Side-chain changes in a nanobody against a Pseudoalteromonadaceae orphan protein

The target is an orphan protein from Pseudoalteromonadaceae: MSDIQFLNVDLEIESKQDIAQLVSDLGKSAMVLHYDKDETRQLARIEANIDVTSPDSAINHLCELIESCSRNALKQWLTCTKRTFDIGFQSGRNPKCFNQALHADTLLRISAIGAGIEITLYPVE

The starting nanobody, numbered sequentially along its chain, is: QLQLVESGGGLVQAGGSMRLSCAASRNDRILQIGWHRQAPGKQRELVAKILRDLQLYADSVKGRFTISRDNTKNTVYLQMNSLKVEDTAVYYCAAYVGTERRLYWGQGTQVTVSS

Computed backbone of the complex, before any changes:
């Protein structure tokens, strides 16, 4: 029986063009969970590593990496058809009320780099 | 405080050209700067921006509008060619200062395209 908890934030990216440099740049300071490519598209999932205690802190870390990546990686970011922070939670019975917040300036930062948000709840049995 | 002042708007015939300017009171630490527009009764929308040194355009203006920056004059330009009546709007300069996590807006300049 598990408690409700924040798991991590995964940056999900997809492009019809090459994103290898973007994935390489992000991988220097974040964890690349997978990177798949075929003749029609490329997609990757990147996760903030270590010392992530909230969605807000994880997203701010990943935003920093995007804002400061190499020129070619930034070009690749701008080609992406999906740029999404996926906030993952484990479902559970406790606590009866569970809150996680994004600060207003974090929401502005997400929008400024052209990203969106998803929320994924993992079930409990 | 960052101040942004737009200029260059006015009346132009469809098919014509116009150049907008946005003078910034300083140029350091601006991560993004560009143009949004708001037509009567519509929501404000992105037109073009410069993120670091890379340009991004809304699909509706690609190939017709060009954004550029003169760092020596702290000025961002929007060259608008092949203007259409649907380009009629108030155009706003906007700058995002990453170290402050703050968005600054100008007061806007009217662009009217007549057929």
């Amino acid at each position: 029986m598990s408690d409700i908890q924040f798991l991590n934030v995964d940056l999900e990216i997809e492009s019809k063009q090459d994103i290898a440099q973007l994935v390489s740049d992000l991988g220097k300071s974040a964890m690349v969970l997978h990177y798949d490519k075929d003749e029609t598209r490329q997609l990757a999932r990147i996760e903030a590593n270590i010392d992530v205690t909230s969605p807000d802190s994880a997203i701010n870390h990943l935003c920093e990496l995007i804002e400061s990546c190499s020129r070619n990686a930034l070009k690749q970011w701008l080609t992406c058809t999906k740029r999404t922070f996926d906030i993952g939670f484990q479902s559970g019975r406790n606590p009866k009320c569970f809150n996680q917040a994004l600060h207003a300036d974090t929401l502005l930062r997400i929008s400024a780099i052209g990203a969106g948000i998803e929320i994924t709840l993992y079930p409990v049995e | 405080q960052l101040q942004l002042v737009e200029s260059g708007g006015g009346l132009v015939q469809a098919g014509g050209s116009m150049r907008l300017s946005c003078a910034a009171s300083r140029n350091d630490r601006i991560l993004q700067i560009g143009w949004h527009r708001q037509a009567p009764g519509k929501q404000r929308e992105l037109v073009a921006k410069i993120l670091r040194d890379l340009q991004l355009y809304a699909d509706s203006v690609k190939g017709r509008f060009t954004i550029s920056r003169d760092n020596t004059k702290n000025t961002v330009y929007l060259q608008m060619n092949s203007l259409k009546v649907e380009d009629t709007a108030v155009y706003y300069c906007a700058a995002y200062v990453g170290t402050e996590r703050r968005l600054y807006w100008g007061q806007g300049t009217q662009v009217t395209v007549s057929s």

Every structure here, and every verdict on whether binding rises, falls or holds, is computed rather than measured.

Is the D53Q candidate predicted to bind more strongly than the starting design, our baseline?

Result: No, more weakly. Asp53 in CDR2 forms a salt bridge with the target's Arg71. Glutamine has no charge to pair with that arginine, which may explain why the candidate has no reliable modelled pose.

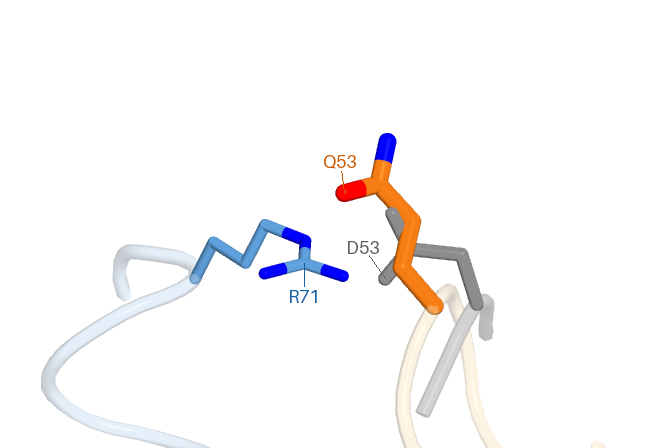
D53Q laid onto the baseline pose beside target Arg71, with the old side chain gray, the new one orange and target residues blue. In every panel, a dashed line is a polar contact in that particular model; the text follows the consensus of the predictions, so the two can differ.

Is predicted binding lost with L54N?

Result: Yes, it declines. Leu54 in CDR2 lies against Arg71, Leu74, Lys75 and Leu78 on a target helix. Asparagine's placement is uncertain, but a polar amide probably suits those leucines and long side-chain stems poorly.

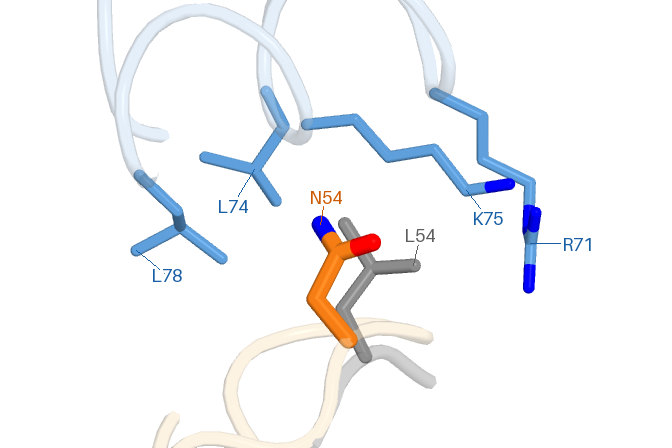
L54N overlaid on the baseline pose, with target Arg71, Leu74, Lys75 and Leu78.

Does modelled binding survive Y96F intact?

Result: No, it weakens. Tyr96 in CDR3 rests on the target's Leu108 and Ala112. Phenylalanine keeps the ring, yet no dependable pose emerges. The contacts do not explain why the hydroxyl matters.

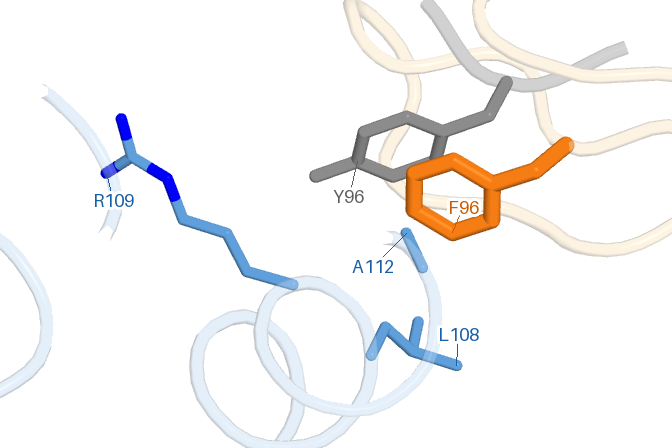
Y96F with target Leu108, Arg109 and Ala112.

Should R101T be avoided?

Result: Yes, predicted binding drops. Arg101 in CDR3 hydrogen-bonds to the target's Asn60 and forms a salt bridge with its Asp105, despite the like charge of target Arg109 nearby. Threonine, which cannot be placed with confidence, is neutral and probably too short to substitute.

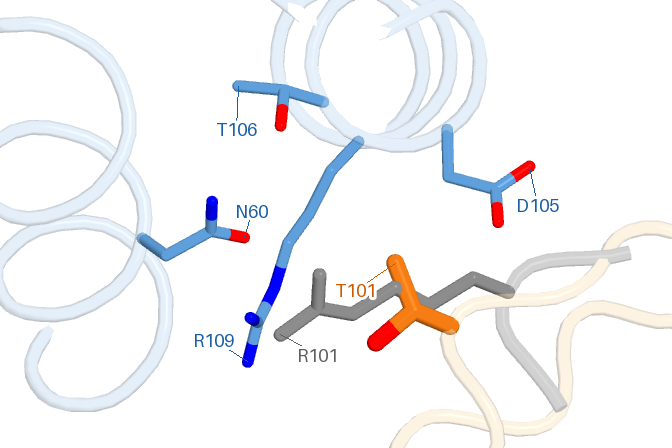
R101T with target Asn60, Asp105, Thr106 and Arg109.

Is the R101K candidate expected to bind more strongly than the baseline?

Result: No, more weakly. Lysine retains the positive charge, but the pose is unsettled. This suggests that engaging the target's Asn60 and Asp105 together takes arginine's broad, hydrogen-bonding guanidinium group.

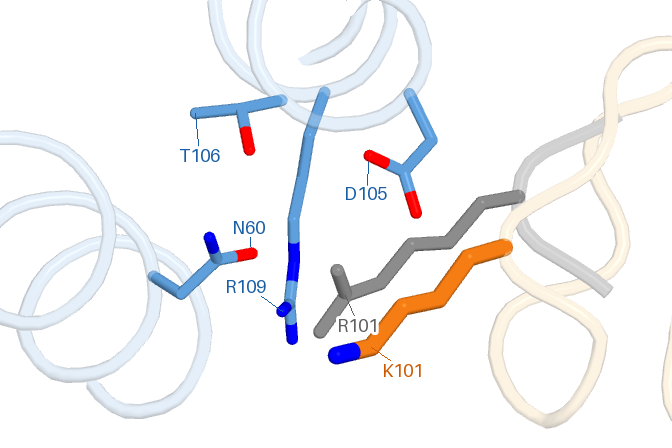
R101K with target Asn60, Asp105, Thr106 and Arg109.

Is computed binding lost with R102M?

Result: No, it is about the same. Arg102 in CDR3 only grazes the target's Leu108, as does methionine, so little seems to depend on this side chain. The baseline keeps arginine.

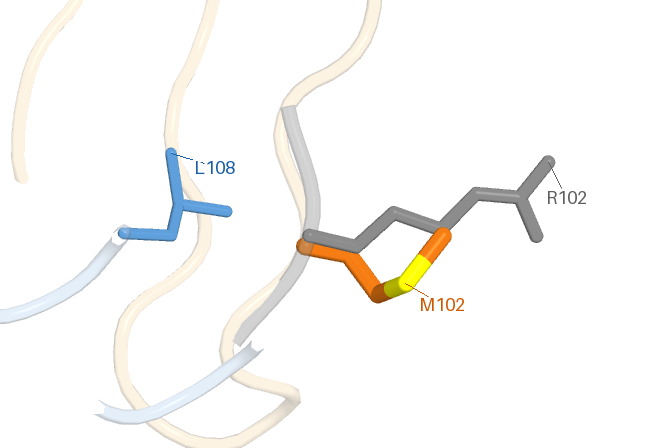
R102M beside target Leu108.

Does predicted binding survive R52M intact?

Result: No, it weakens. Arg52 in CDR2 hydrogen-bonds to the target backbone at Glu67 and Cys69, where a helix gives way to a loop, and leans on target Leu74. Methionine's side chain cannot donate such bonds, a likely reason the candidate lacks a clear pose.

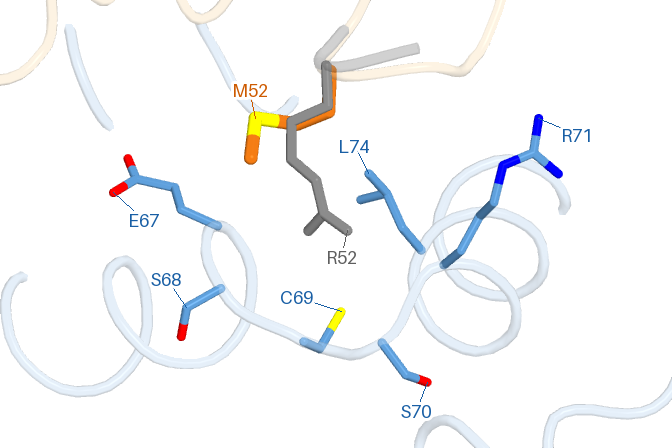
R52M overlaid on the baseline pose, with target Glu67 through Arg71 and Leu74.

Should K49E+R101G be avoided?

Result: Yes, modelled binding drops, and the pose is in doubt. Lys49 in CDR2 donates a hydrogen bond to the backbone of target Ala112, which glutamate cannot do. Glycine removes the side chain that reaches target Asn60 and Asp105. Either change, or both, could be responsible.

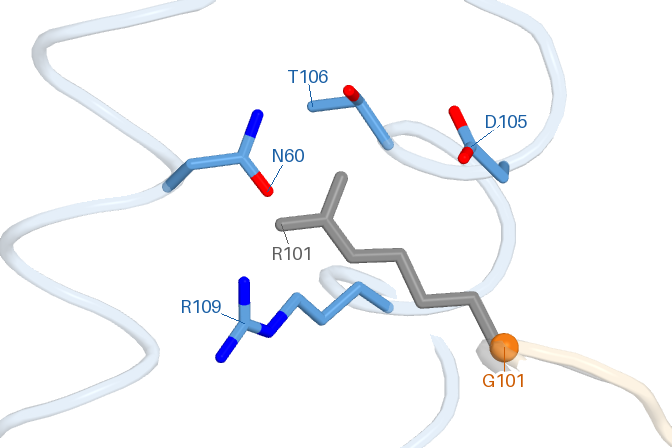
R101G overlaid on the baseline pose, with target Asn60, Asp105, Thr106 and Arg109.

Is the Y96D candidate a stronger predicted binder than the baseline?

Result: No, a weaker one, with no trustworthy pose. A short, charged aspartate is probably a poor replacement for the ring covering the target's nonpolar Leu108 and Ala112.

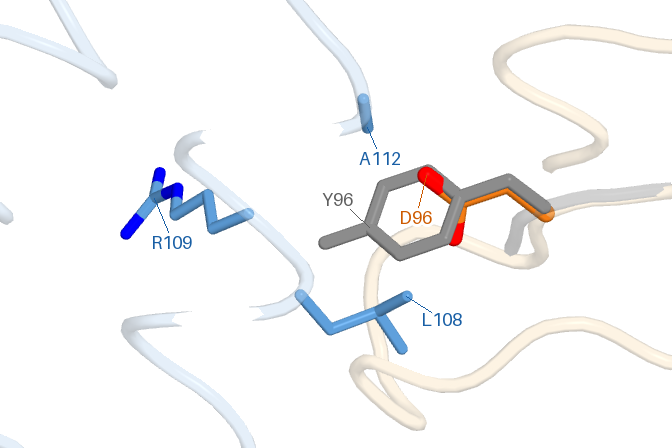
Y96D overlaid on the baseline pose, with target Leu108, Arg109 and Ala112.

Is binding expected to be lost with R52L+L54V?

Result: Yes, it declines. Leucine cannot make Arg52's hydrogen bonds to the target backbone, and valine has less reach than Leu54 toward target Leu74 and Leu78. The new contacts are uncertain, and the two effects cannot be separated.

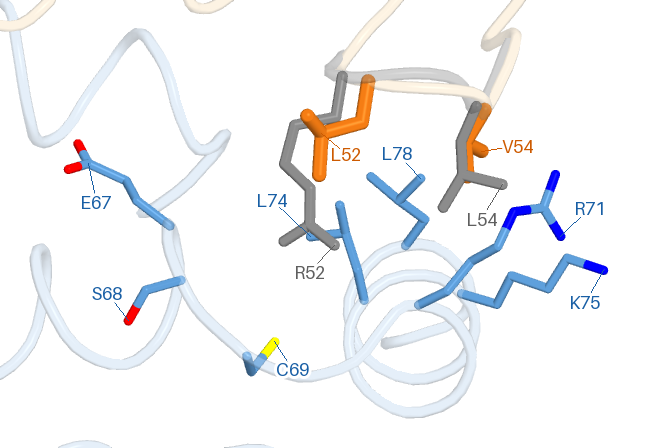
R52L+L54V overlaid on the baseline pose, with target Glu67, Cys69, Arg71, Leu74, Lys75 and Leu78.

Does computed binding survive R52K+L103I intact?

Result: No, it weakens, and no firm pose is found. Lysine may not span the target backbone at Glu67 and Cys69 as arginine does. Isoleucine branches differently from CDR3's Leu103 and may fit target Leu108 less well. Neither change can be singled out.

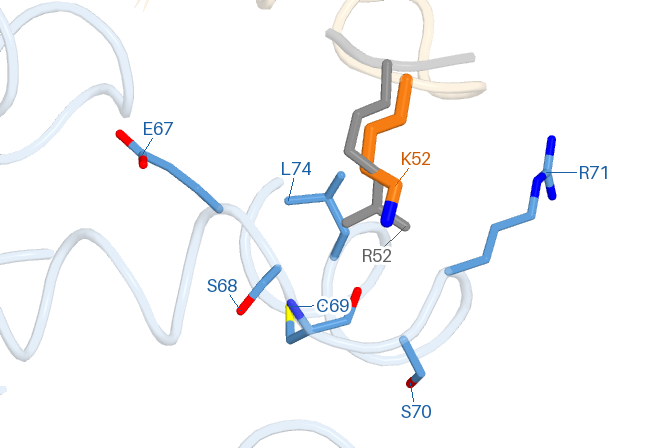
R52K overlaid on the baseline pose, with target Glu67 through Arg71 and Leu74.

Should D53I be avoided?

Result: Yes, predicted binding drops. Like glutamine, isoleucine leaves the pose unresolved and cannot form a salt bridge with target Arg71. With polar and nonpolar replacements both falling short, the negative charge looks important.

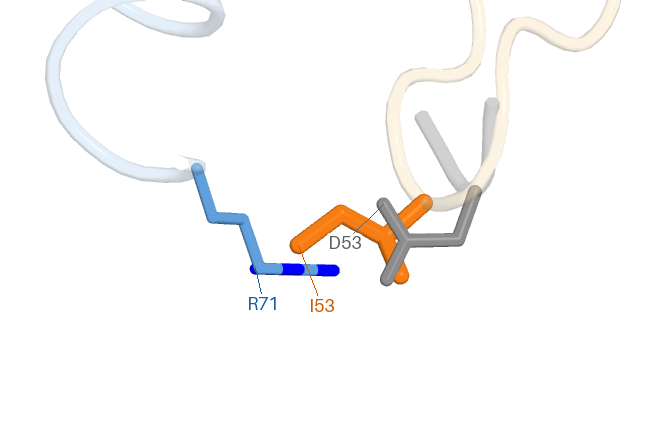
D53I overlaid on the baseline pose beside target Arg71.

Is the Q32T candidate predicted to bind more strongly than the baseline?

Result: Yes, far more strongly. Gln32 in CDR1 touches target Ala112 and hydrogen-bonds to its backbone, while threonine keeps only the packing. Elsewhere, the binder's Lys49 gains a hydrogen bond to the backbone of target Ser111, and its Tyr96 now meets target Arg109. A shorter side chain may let the surfaces settle together better. This candidate becomes the baseline.

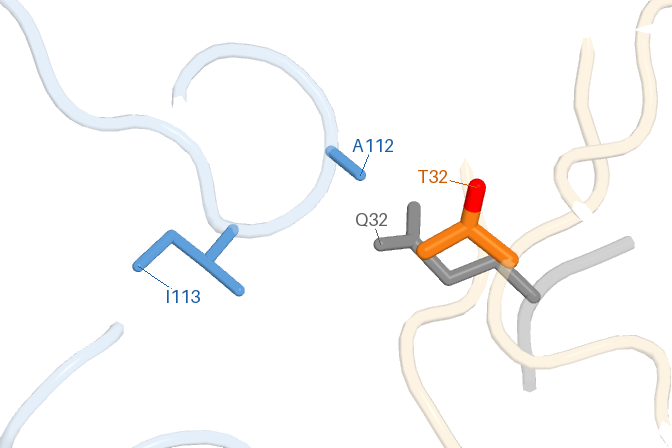
Q32T with target Ala112 and Ile113.

Is modelled binding lost with R101L?

Result: Yes, it declines sharply. In this baseline, Arg101 hydrogen-bonds to the target's Asn60 and Thr106 and pairs with its Asp105. Leucine still touches Asp105 but makes none of these polar links, which apparently outweigh any relief from repulsion by target Arg109.

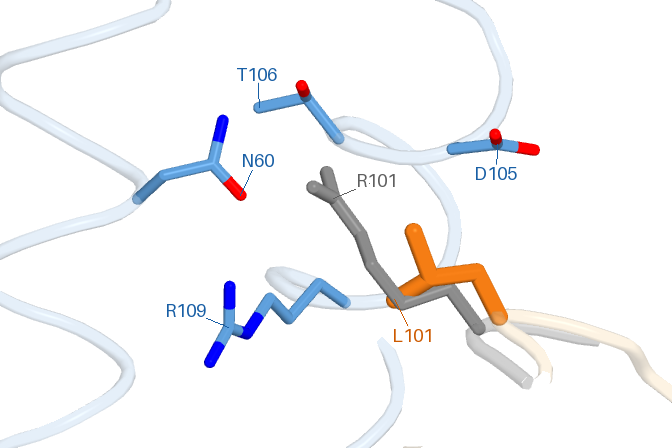
R101L with target Asn60, Asp105, Thr106 and Arg109.

Does predicted binding survive Y96T+R101L intact?

Result: No, it weakens greatly, leaving no convincing pose. The binder gives up both its ring against target Leu108, Arg109 and Ala112 and the polar links of its Arg101. R101L is already costly alone, so the share due to Y96T is unclear.

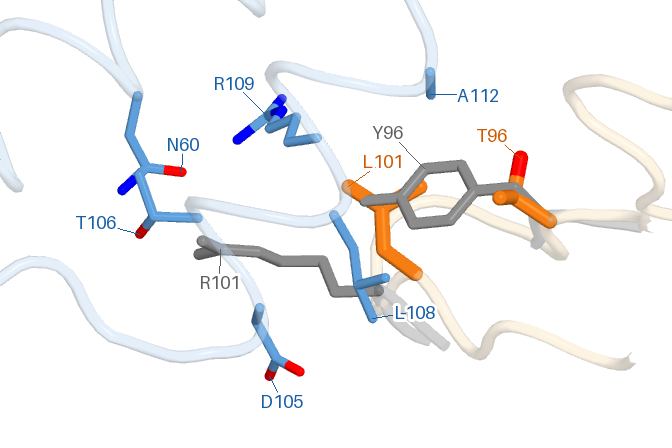
Y96T+R101L with target Asn60, Asp105, Thr106, Leu108, Arg109 and Ala112.

Should L56D be avoided?

Result: No, it boosts predicted binding. Leu56 in CDR2 only brushes the target's Leu78 and Arg83, whereas aspartate sits against Leu78. The binder's Thr32 trades packing on target Ala112 for a hydrogen bond to its backbone, and binder Lys49 loses its bonds to target Ser111 and Ala112. Attraction to Arg83 might help, but no salt bridge appears, and the contacts do not clearly explain the gain. The baseline now carries Q32T+L56D.

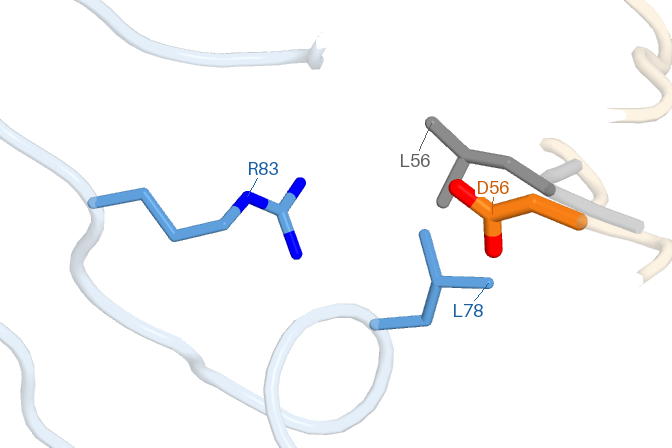
L56D with target Leu78 and Arg83.

Is the R52N+R101Q candidate expected to bind more strongly than the baseline?

Result: No, far more weakly, and its placement is unreliable. Shorter, neutral amides replace the arginines that hold the target's backbone at Glu67 and Cys69 and its patch of Asn60, Asp105 and Thr106. Both losses plausibly contribute.

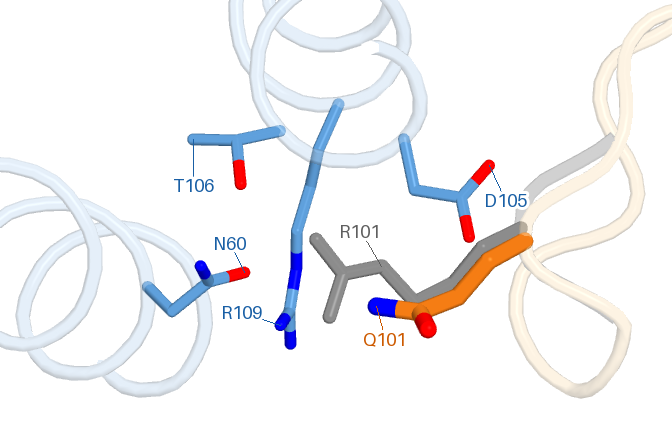
R101Q with target Asn60, Asp105, Thr106 and Arg109.

Is computed binding lost with T32V+Q55P?

Result: No, it improves. Valine replaces Thr32's hydrogen bond to target Ala112 with nonpolar packing on that residue. In CDR2, Pro55 only skims target Leu78, as Gln55 does, though proline may stiffen the loop. Neither change can take sole credit, and both are kept.

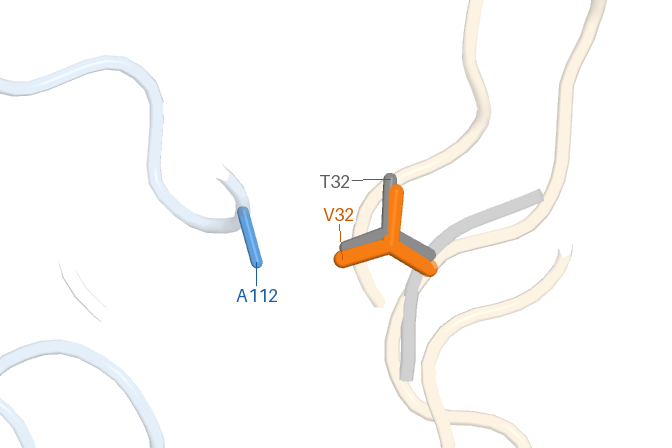
T32V beside target Ala112.

The best design overall carries Q32V+Q55P+L56D relative to the start, has a confidently modelled interface and is predicted to bind far better: QLQLVESGGGLVQAGGSMRLSCAASRNDRILVIGWHRQAPGKQRELVAKILRDLPDYADSVKGRFTISRDNTKNTVYLQMNSLKVEDTAVYYCAAYVGTERRLYWGQGTQVTVSS

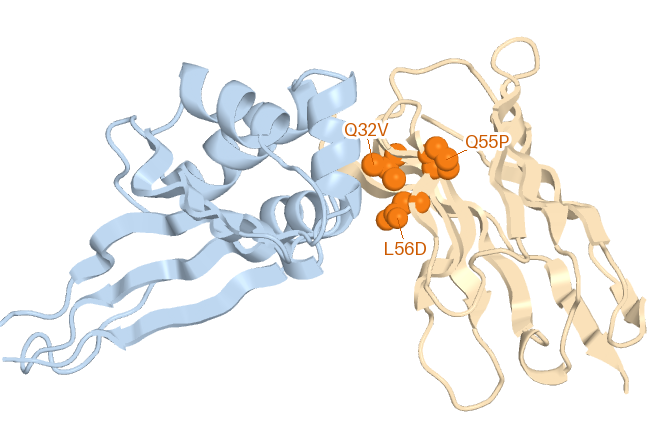
The final complex, with the target pale blue, the binder pale orange and the side chains changed by Q32V+Q55P+L56D as orange spheres.

Against this target, the predictions favor a binder that holds two largely helical patches. On the first, CDR2 supplies Arg52 for the target backbone at Glu67 and Cys69, a negative Asp53 for target Arg71, and a nonpolar Leu54 for the surface around target Leu74 and Leu78. On the second, CDR3 supplies Tyr96 over target Leu108, Arg109 and Ala112, and Arg101 for target Asn60, Asp105 and Thr106. The binder's Leu31, Leu51 and Leu103 add packing, though none is tested alone.

The predictions also favor a compact, branched side chain at binder position 32, facing target Ala112, and aspartate over leucine at binder position 56. Pro55 is supported only together with Val32, and position 102 tolerates methionine. They argue against removing the charge of Asp53, making Leu54 polar, or replacing Arg52, Tyr96 or Arg101, even with relatives as close as phenylalanine at 96 or lysine at 101.